# Minibinder mutations against the flagellar protein FlgN

Target, FlgN from a Spirochaetales bacterium (possibly a single domain): MEDEIRRLNDLKTLMELQVEGLDDFQETQARVRQALTDRSWNDLEKALRALEFKAEGLRCLEERRDAAWNRLCANLSVDPLPVYRVFPHLNSPWRETISVLHRTLKIKALQLKGFTQGLNAYLQTASGMIRAVVDHADPGQKGRLYSKNGSLKTSGVRALVLDRHL

Starting binder, 83 residues: MTREEAIRRLEEYLRRAFELAGEPNDEAINARIRSNADRALGYFVFLRRNGWLSEEEAGEYAVALVLLGVASSERANARLEDG

The predicted pose of the binder on its target:
């Protein structure tokens, strides 16, 4: 009775934290893009470290939210999946509260995906520019010999980026 | 630590992270990508603070580091869509 209300409040709180965390993560990605564009390496380091920390936080929140969801469904004696089938077992105002938060999380995940895809497109343009400059300076790339020095460090980074090109 | 040693370690961690990014989307793998990327970032910062990277080298390593961040974001976002 009070236990069910406590479980619903815990779930609501975790979902609200996830919404905030997704917004914060997207803002951090924007800082990464800006720092790279400005070649502000100190800002880039800070933004990349923040991104890693926040990614781990989102992972932990997801695990906690899944656990809270499963505990709620067990208490209701309802299969936790598919999610839309659980909502009718909740009373007002909890049905509306939880379903709105679920829809909000889906929208935020899609927004993050779009921003991430935009950042990836920018990086591929920047990577292409770097490759174009290298190809212009060394048009005989297929005849490139194994070198221990000279441009070894530059070649190593290019190889890593080019291998990722897929 | 010498410049050459730091470069070798930076590139080793980058290579490991990019190889892992080609693996299936699994949280254990994702954690290893992040760990290797964080270590690579550490060597990038060390090299920068010692003045051991040219502007061109810094730009190329920075793009690689950000690409790893994008890969981590895409993998995390794909898992959220599946849930």
């Amino acid at each position: 009775m009070e236990d069910e209300i406590r479980r619903l409040n815990d779930l609501k709180t975790l979902m609200e934290l996830q919404v905030e965390g997704l917004d914060d993560f997207q803002e951090t990605q924007a800082r990464v893009r800006q720092a790279l564009t400005d070649r502000s390496w100190n800002d880039l380091e800070k933004a990349l470290r923040a991104l890693e920390f926040k990614a781990e936080g989102l992972r932990c929140l997801e695990e906690r939210r899944d656990a809270a969801w499963n505990r709620l469904c067990a208490n209701l004696s309802v299969d936790p999946l598919p999610v839309y089938r659980v909502f009718p077992h909740l009373n007002s105002p909890w049905r509306e509260t939880i379903s709105v938060l679920h829809r909000t999380l889906k929208i935020k995940a899609l927004q993050l995906k779009g921003f991430t895809q935009g950042l990836n497109a920018y990086l591929q343009t920047a990577s292409g520019m770097i490759r174009a400059v290298v190809d212009h300076a060394d048009p005989g790339q297929k005849g490139r010999l194994y070198s221990k020095n000279g441009s070894l460090k530059t070649s190593g980074v290019r190889a890593l980026v080019l291998d990722r090109h897929l | 630590m010498t410049r050459e040693e730091a470069i070798r370690r930076l590139e080793e961690y980058l290579r490991r992270a990019f190889e892992l990014a080609g693996e299936p989307n699994d949280e254990a793998i994702n954690a290893r990508i992040r760990s290797n990327a964080d270590r690579a970032l550490g060597y990038f910062v060390f090299l920068r603070r010692n003045g051991w990277l040219s502007e061109e080298e810094a730009g190329e390593y920075a793009v690689a580091l950000v690409l790893l961040g994008v890969a981590s974001s895409e993998r995390a976002n794909a898992r959220l869509e599946d849930g």

The site is mostly helical. The binder's third helix lies along hydrophobic target residues including Phe25, Val32, Leu36, Trp41, Leu44 and Leu123. Its second helix meets a charged stretch from target Glu45 to Arg59, and its first touches the target's C-terminal end.

Nothing here has been tested at the bench, so all structures and binding effects are model predictions. Mutations are always in the binder. Each design is compared with the parent, the best design so far, which stays in place unless a replacement is noted.

## 1. Gly59Asn

Predicted binding is essentially unchanged by Gly59Asn. In helix 3, the new side chain rests against target Arg39 and Trp41, which glycine only grazes. That added contact may be offset elsewhere, as binder Leu14 and Arg15 leave target Leu160 and binder Glu55 loses a backbone hydrogen bond to Arg39.

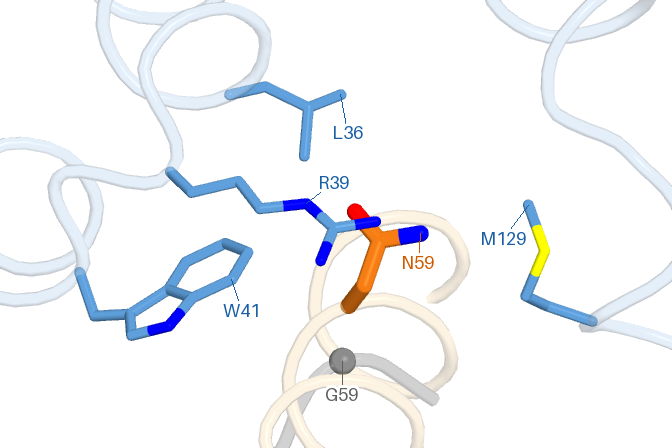
Gly59Asn beside target Leu36, Arg39 and Trp41, with the old residue gray, the new one orange and the target's residues blue. Throughout, dashed lines are the polar contacts of just the one model drawn; the description keeps to bonds found in a majority of the models.

## 2. Val66Lys

Val66Lys gives a large predicted loss. The helix 3 valine sits among target Val32, Leu36, Leu44 and Leu123, and with lysine the model cannot place the binder reliably. Burying a charge among these aliphatic side chains is the likely cost.

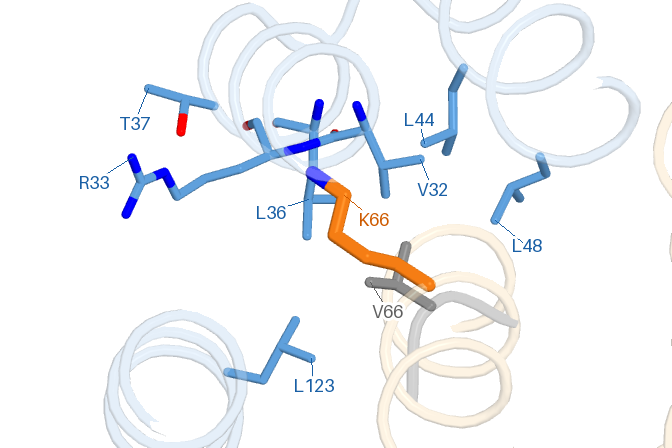
Val66Lys, laid on the parent's pose, with target Val32, Leu36, Leu44 and Leu123.

## 3. Arg15Phe/Leu41Trp/Phe44Trp

Arg15Phe/Leu41Trp/Phe44Trp is predicted to diminish binding sharply. In the parent, Arg15 in helix 1 touches target Leu160, Leu41 in helix 2 lies against target Leu48 and Arg49, and nearby Phe44 has no consistent partner. No dependable complex emerges. The larger rings may crowd the interface, though no single one can be blamed.

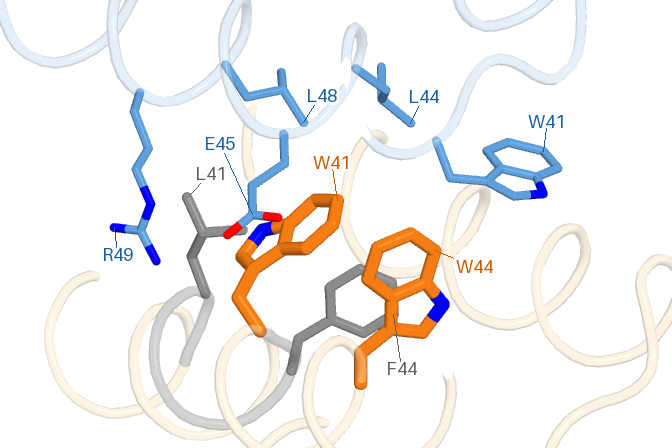
Leu41Trp and Phe44Trp near target Trp41, Glu45, Leu48 and Arg49.

## 4. Arg34His/Gly59Phe/Ala71Lys

Arg34His/Gly59Phe/Ala71Lys comes out ahead in the prediction and becomes the parent. Phe59 reaches target Leu36, Arg39, Trp41 and Ala126, covering surface that glycine leaves largely untouched. In helix 2, His34 trades a salt bridge with target Glu56 for a hydrogen bond and packing with Glu52. Position 71 has no regular target contact before or after. The phenyl ring is a plausible source of the gain, but is not tested alone.

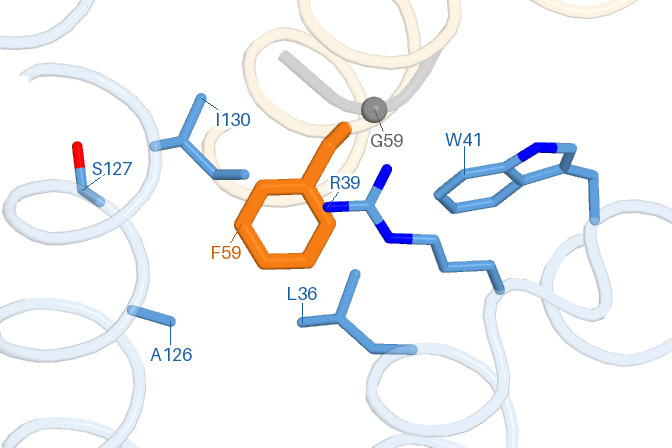
Gly59Phe among target Leu36, Arg39, Trp41 and Ala126.

## 5. Arg48Leu/Leu65Phe/Arg79Ser

Arg48Leu/Leu65Phe/Arg79Ser is predicted to be strongly deleterious, and the binder's placement becomes uncertain. In the parent, Arg48 in helix 2 lies against target Trp41, while in helix 3 Leu65 brushes target Leu48 and Arg79 touches Glu62. Arginine pairs well with aromatic rings, so losing it beside Trp41 is one possible cause.

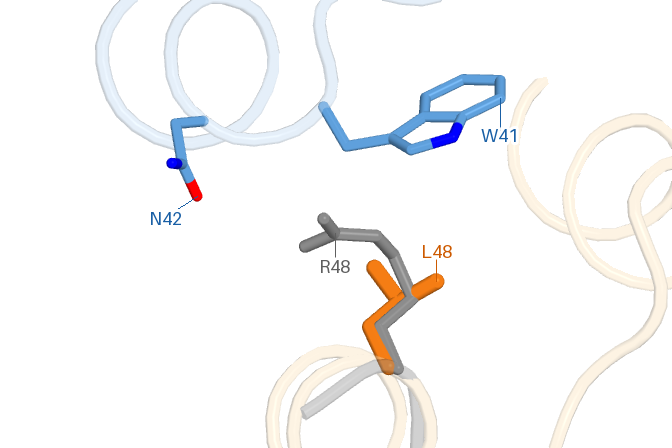
Arg48Leu, laid on the parent's pose, with target Trp41 and Asn42.

## 6. Glu11Arg/Leu41Val/Ala62Asp

Predicted binding is greatly reduced by Glu11Arg/Leu41Val/Ala62Asp, which yields no trustworthy pose. The parent's Glu11, in helix 1, hardly reaches target Leu160, but its Leu41 contacts target Glu45, Leu48 and Arg49, and its Ala62 sits against Trp41. A carboxylate pressed onto that ring is probably unfavorable, and the shorter valine may add to the loss.

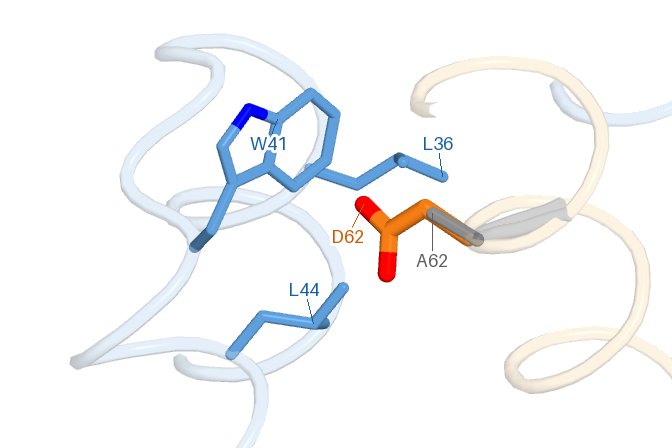
Ala62Asp, laid on the parent's pose, with target Leu36, Trp41 and Leu44.

## 7. Glu60Ile

Glu60Ile falls far behind in the prediction. The helix 3 glutamate hydrogen-bonds to target Ser127 and rests on Ile130. With isoleucine, the binder docks differently and this position meets target Leu36. The lost hydrogen bond or the branching near the backbone could be responsible, but the contacts do not settle which.

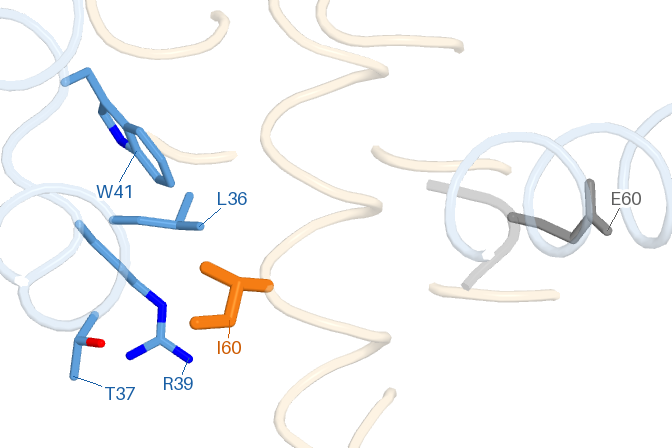
Glu60Ile, with the parent laid on the new pose, near target Leu36, Arg39 and Trp41.

## 8. Phe18Thr/Leu41Glu/Phe59His

A large predicted loss follows Phe18Thr/Leu41Glu/Phe59His, with no well-defined complex. Phe18 in helix 1 has no persistent target contact in the parent. The other mutations put a charge beside target Glu45 and Leu48 and a polar ring beside Leu36 and Trp41, plausibly weakening both packing sites.

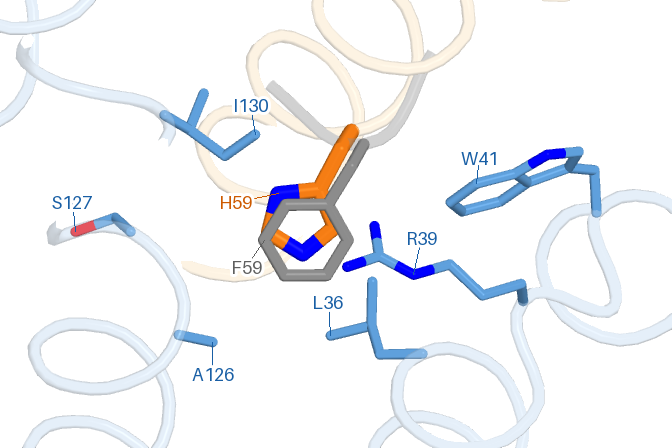
Phe59His with target Leu36, Arg39, Trp41 and Ala126.

## 9. Glu11Gln/Glu55Ile/Ser73Glu

Glu11Gln/Glu55Ile/Ser73Glu is predicted to diminish binding greatly. Position 11 stays peripheral. In helix 3, Ile55 cannot keep the salt bridge with target Arg39, and Glu73 loses serine's hydrogen bond to Gln29 while placing a charge against Phe25 and Thr116. Either could contribute. The binder also shifts, pulling its Val66 off target Leu36 and its Tyr61 off Val157.

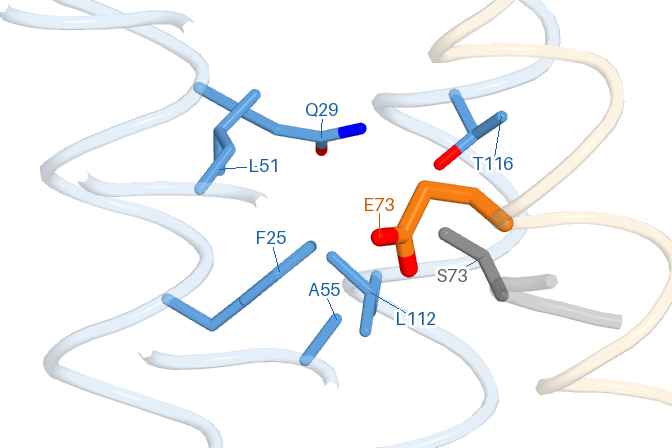
Ser73Glu with target Phe25, Gln29 and Thr116.

## 10. Leu67Arg

Leu67Arg is predicted to boost binding and is carried forward. The helix 3 arginine keeps leucine's contact with target Leu123 and also reaches Val134. No salt bridge appears, so its length may matter more than its charge. The binder shifts, bringing its Val66 onto target Leu48 but losing several other contacts, which leaves the gain only partly explained.

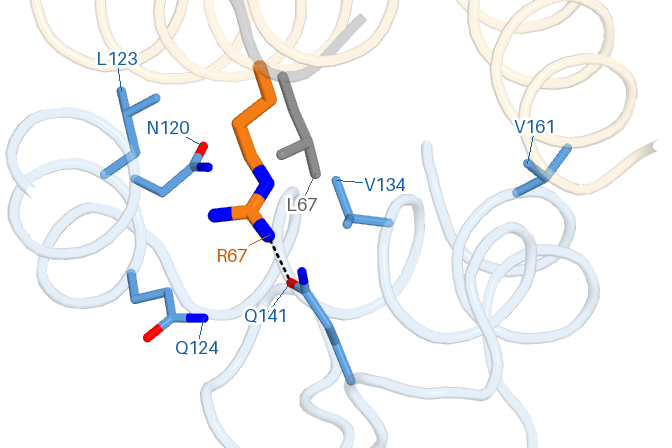
Leu67Arg with target Asn120, Leu123 and Val134.

## 11. Leu41Gln/Glu60Leu/Asn77Met

Leu41Gln/Glu60Leu/Asn77Met is predicted to be about neutral. Gln41 loosens the contact with target Glu45 and Leu48, while Leu60 stays against Ser127 and Ile130. Late in helix 3, Met77 settles onto target Phe25, Ala55 and Leu58, an area asparagine only skims. Gains and losses may cancel in the shifted pose. Despite design 7, position 60 can accept a hydrophobic residue in this setting.

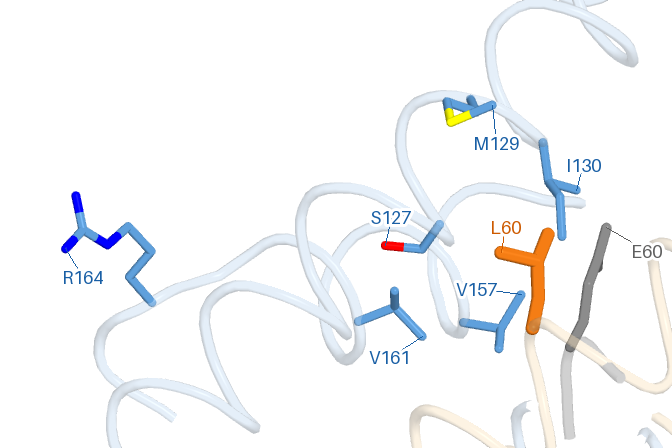
Glu60Leu with target Ser127, Met129 and Ile130.

## 12. Arg3Ile/His34Thr/Val66Trp

With Arg3Ile/His34Thr/Val66Trp, predicted binding is severely reduced and no reliable pose is found. In the parent, Arg3 in helix 1 hydrogen-bonds to the backbone of target Leu166, and His34 scarcely meets Glu52. Val66 is surrounded by target Val32, Leu36, Leu44, Leu48 and Leu123, so tryptophan may simply be too large there.

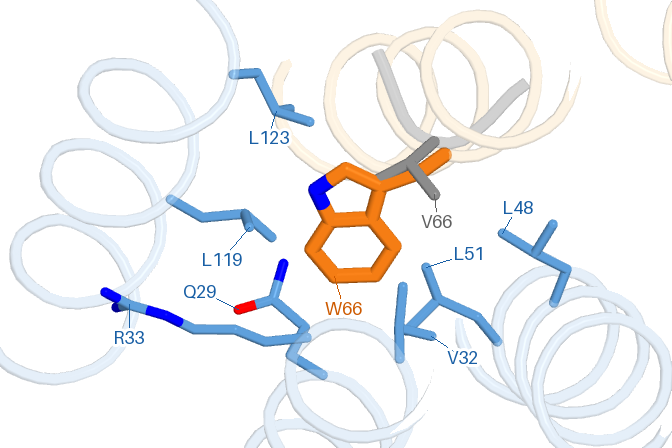
Val66Trp, laid on the parent's pose, with target Val32, Leu48 and Leu123.

## 13. Arg9Ala/Asp38Leu/Ala58Lys

Arg9Ala/Asp38Leu/Ala58Lys comes out far behind in the prediction, without a convincing docked structure. Arg9 in helix 1 has no regular target partner. Replacing Asp38 in helix 2 removes a salt bridge with target Arg49, though also a possible repulsion from Glu52. Lys58 may fit poorly where the small helix 3 alanine meets target Trp41.

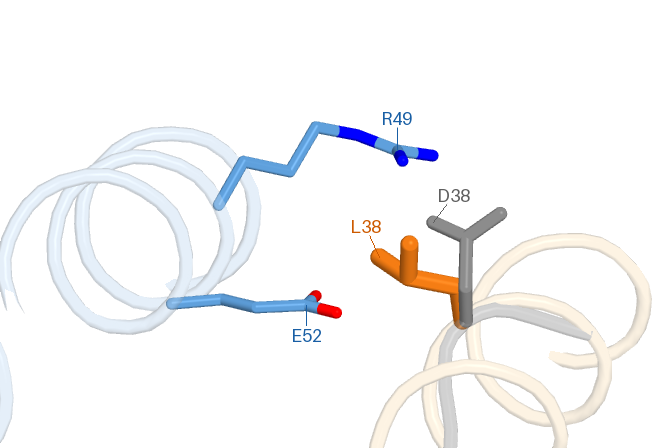
Asp38Leu, laid on the parent's pose, with target Arg49 and Glu52.

## 14. Arg49Gln/Glu55Lys/Val63Ala

The model predicts a steep loss for Arg49Gln/Glu55Lys/Val63Ala and cannot settle on a pose. The parent's Arg49, in helix 2, forms a salt bridge with target Glu45, its Glu55 lies near target Arg39 and Trp41, and its Val63 rests on Leu36. The lost ion pair, a positive charge near Arg39 and thinner helix 3 packing could each play a part.

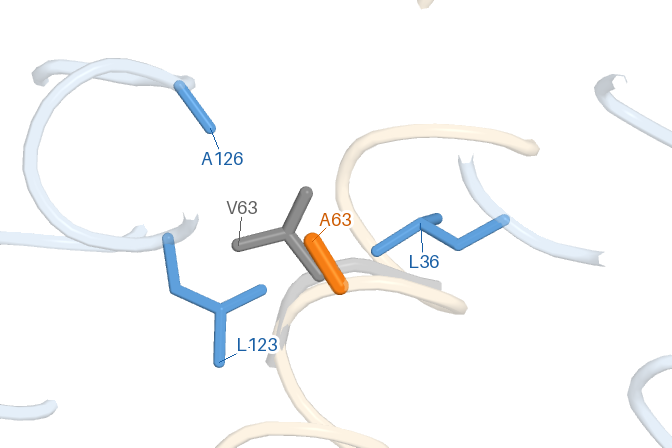
Val63Ala, laid on the parent's pose, with target Leu36, Leu123 and Ala126.

## 15. Arg3Met/Arg15Val/Phe18Ile

Arg3Met/Arg15Val/Phe18Ile leaves predicted binding about level. As the binder shifts, Met3 loses contact with target Leu166, Val15 picks up Arg158, and position 18 moves from Val133 and Val134 to Leu162 and Leu166. All three lie in helix 1, whose interchangeable partners suggest a minor role at the interface.

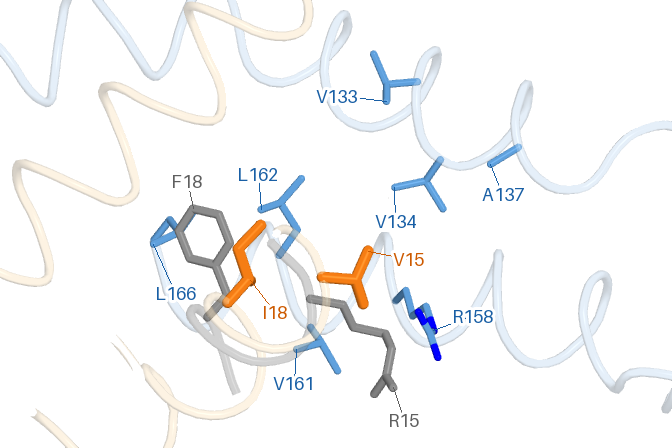
Phe18Ile and Arg15Val with target Val133, Val134, Arg158, Leu162 and Leu166.

## 16. Leu14Gln/Gly69Phe/Asn77Leu

Leu14Gln/Gly69Phe/Asn77Leu gives a predicted gain and becomes the parent. Position 14 in helix 1 has no lasting target contact either way. In helix 3, Phe69 lies against target Leu48 and Glu52, where glycine only brushed Leu51, and Leu77 covers Phe25, Ala55 and Leu58. A shift also brings binder Phe59 onto target Ile130. The added hydrophobic packing probably helps, although Met77 makes the same contacts in design 11 without a net gain.

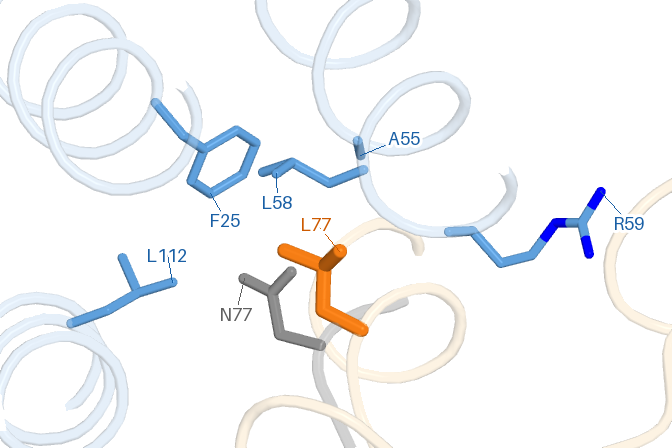
Asn77Leu with target Phe25, Ala55 and Leu58.

## 17. Glu27His/Leu77Val/Gly83Met

Glu27His/Leu77Val/Gly83Met is predicted to be deleterious. In helix 2, His27 exchanges a salt bridge with target Arg59 for a hydrogen bond and packing. Val77 loses leucine's contacts with target Phe25, Ala55 and Leu58, apparently being too short. At the binder's C terminus, Met83 touches target Arg65 and Leu105 but gives up a backbone hydrogen bond to Lys106. The new contacts seem not to repay these losses.

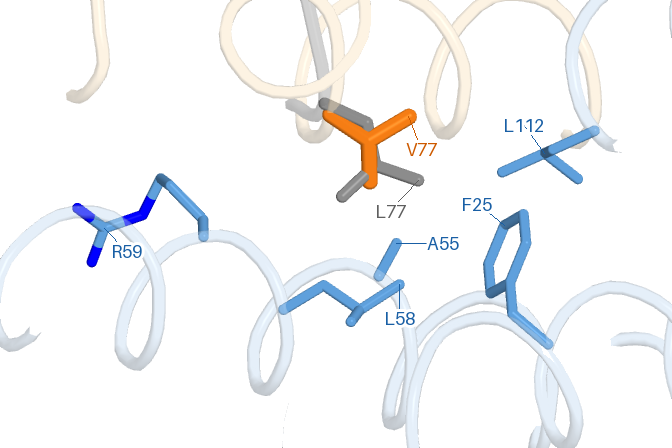
Leu77Val with target Phe25, Ala55 and Leu58.

## 18. Ala62Gly/Phe69Tyr/Ala76Arg

Predicted binding changes little with Ala62Gly/Phe69Tyr/Ala76Arg, all in helix 3. Gly62 loosens the contact with target Trp41, and Tyr69 keeps phenylalanine's partners. Arg76 forms salt bridges with target Glu52 and Glu56, which alanine cannot, but also approaches the positive Arg59. Repulsion and lost packing may offset the new ion pairs.

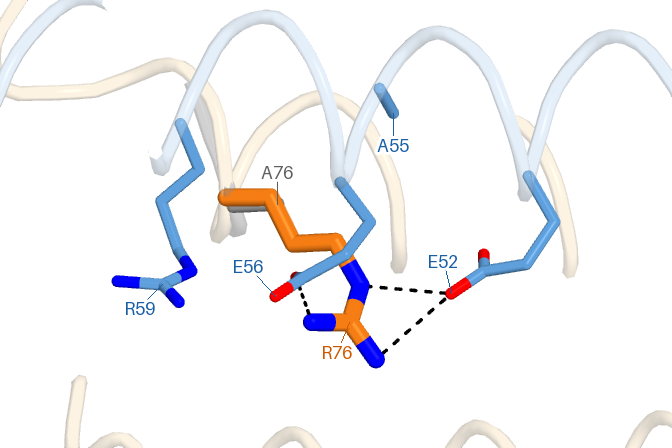
Ala76Arg with target Glu52, Ala55, Glu56 and Arg59.

## The resulting binder

Design 16 is the best overall, with a confidently modelled interface and a large predicted gain over the start. It carries Leu14Gln/Arg34His/Gly59Phe/Leu67Arg/Gly69Phe/Ala71Lys/Asn77Leu.

Final sequence: MTREEAIRRLEEYQRRAFELAGEPNDEAINARIHSNADRALGYFVFLRRNGWLSEEEAFEYAVALVRLFVKSSERALARLEDG

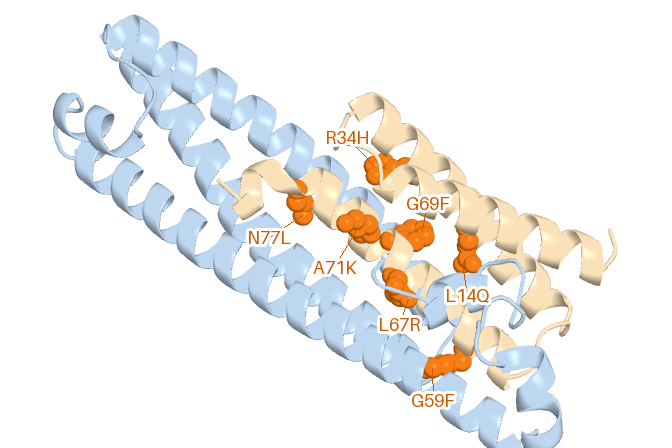
The final complex, with the target pale blue, the binder pale orange and side chains that differ from the start shown as orange spheres.

## What FlgN wants from a binder

The predictions favor an interface carried by binder helix 3. At its center, position 66 suits a compact hydrophobic residue such as valine, facing target Val32, Leu44, Leu48 and Leu123. Arginine is preferred to leucine at 67, beside target Leu123.

With less certainty, because the mutations come in groups, the predictions favor phenylalanine at binder 59 against target Leu36 and Trp41, an aromatic ring at 69 over Leu48, and a leucine-length side chain at 77 to reach Phe25 and Leu58. They also support keeping binder 58 and 62 small beside target Trp41, and retaining Leu41, Val63 and Ser73. At the edges, binder Glu27 and Glu55 pair with target Arg59 and Arg39, while helix 1 appears more tolerant of change.

The clearest mutations to avoid are Val66Lys and Glu60Ile, each predicted to be strongly deleterious alone. The combined designs also argue against tryptophan at 66, valine at 77, and new charges against target Trp41 or Phe25.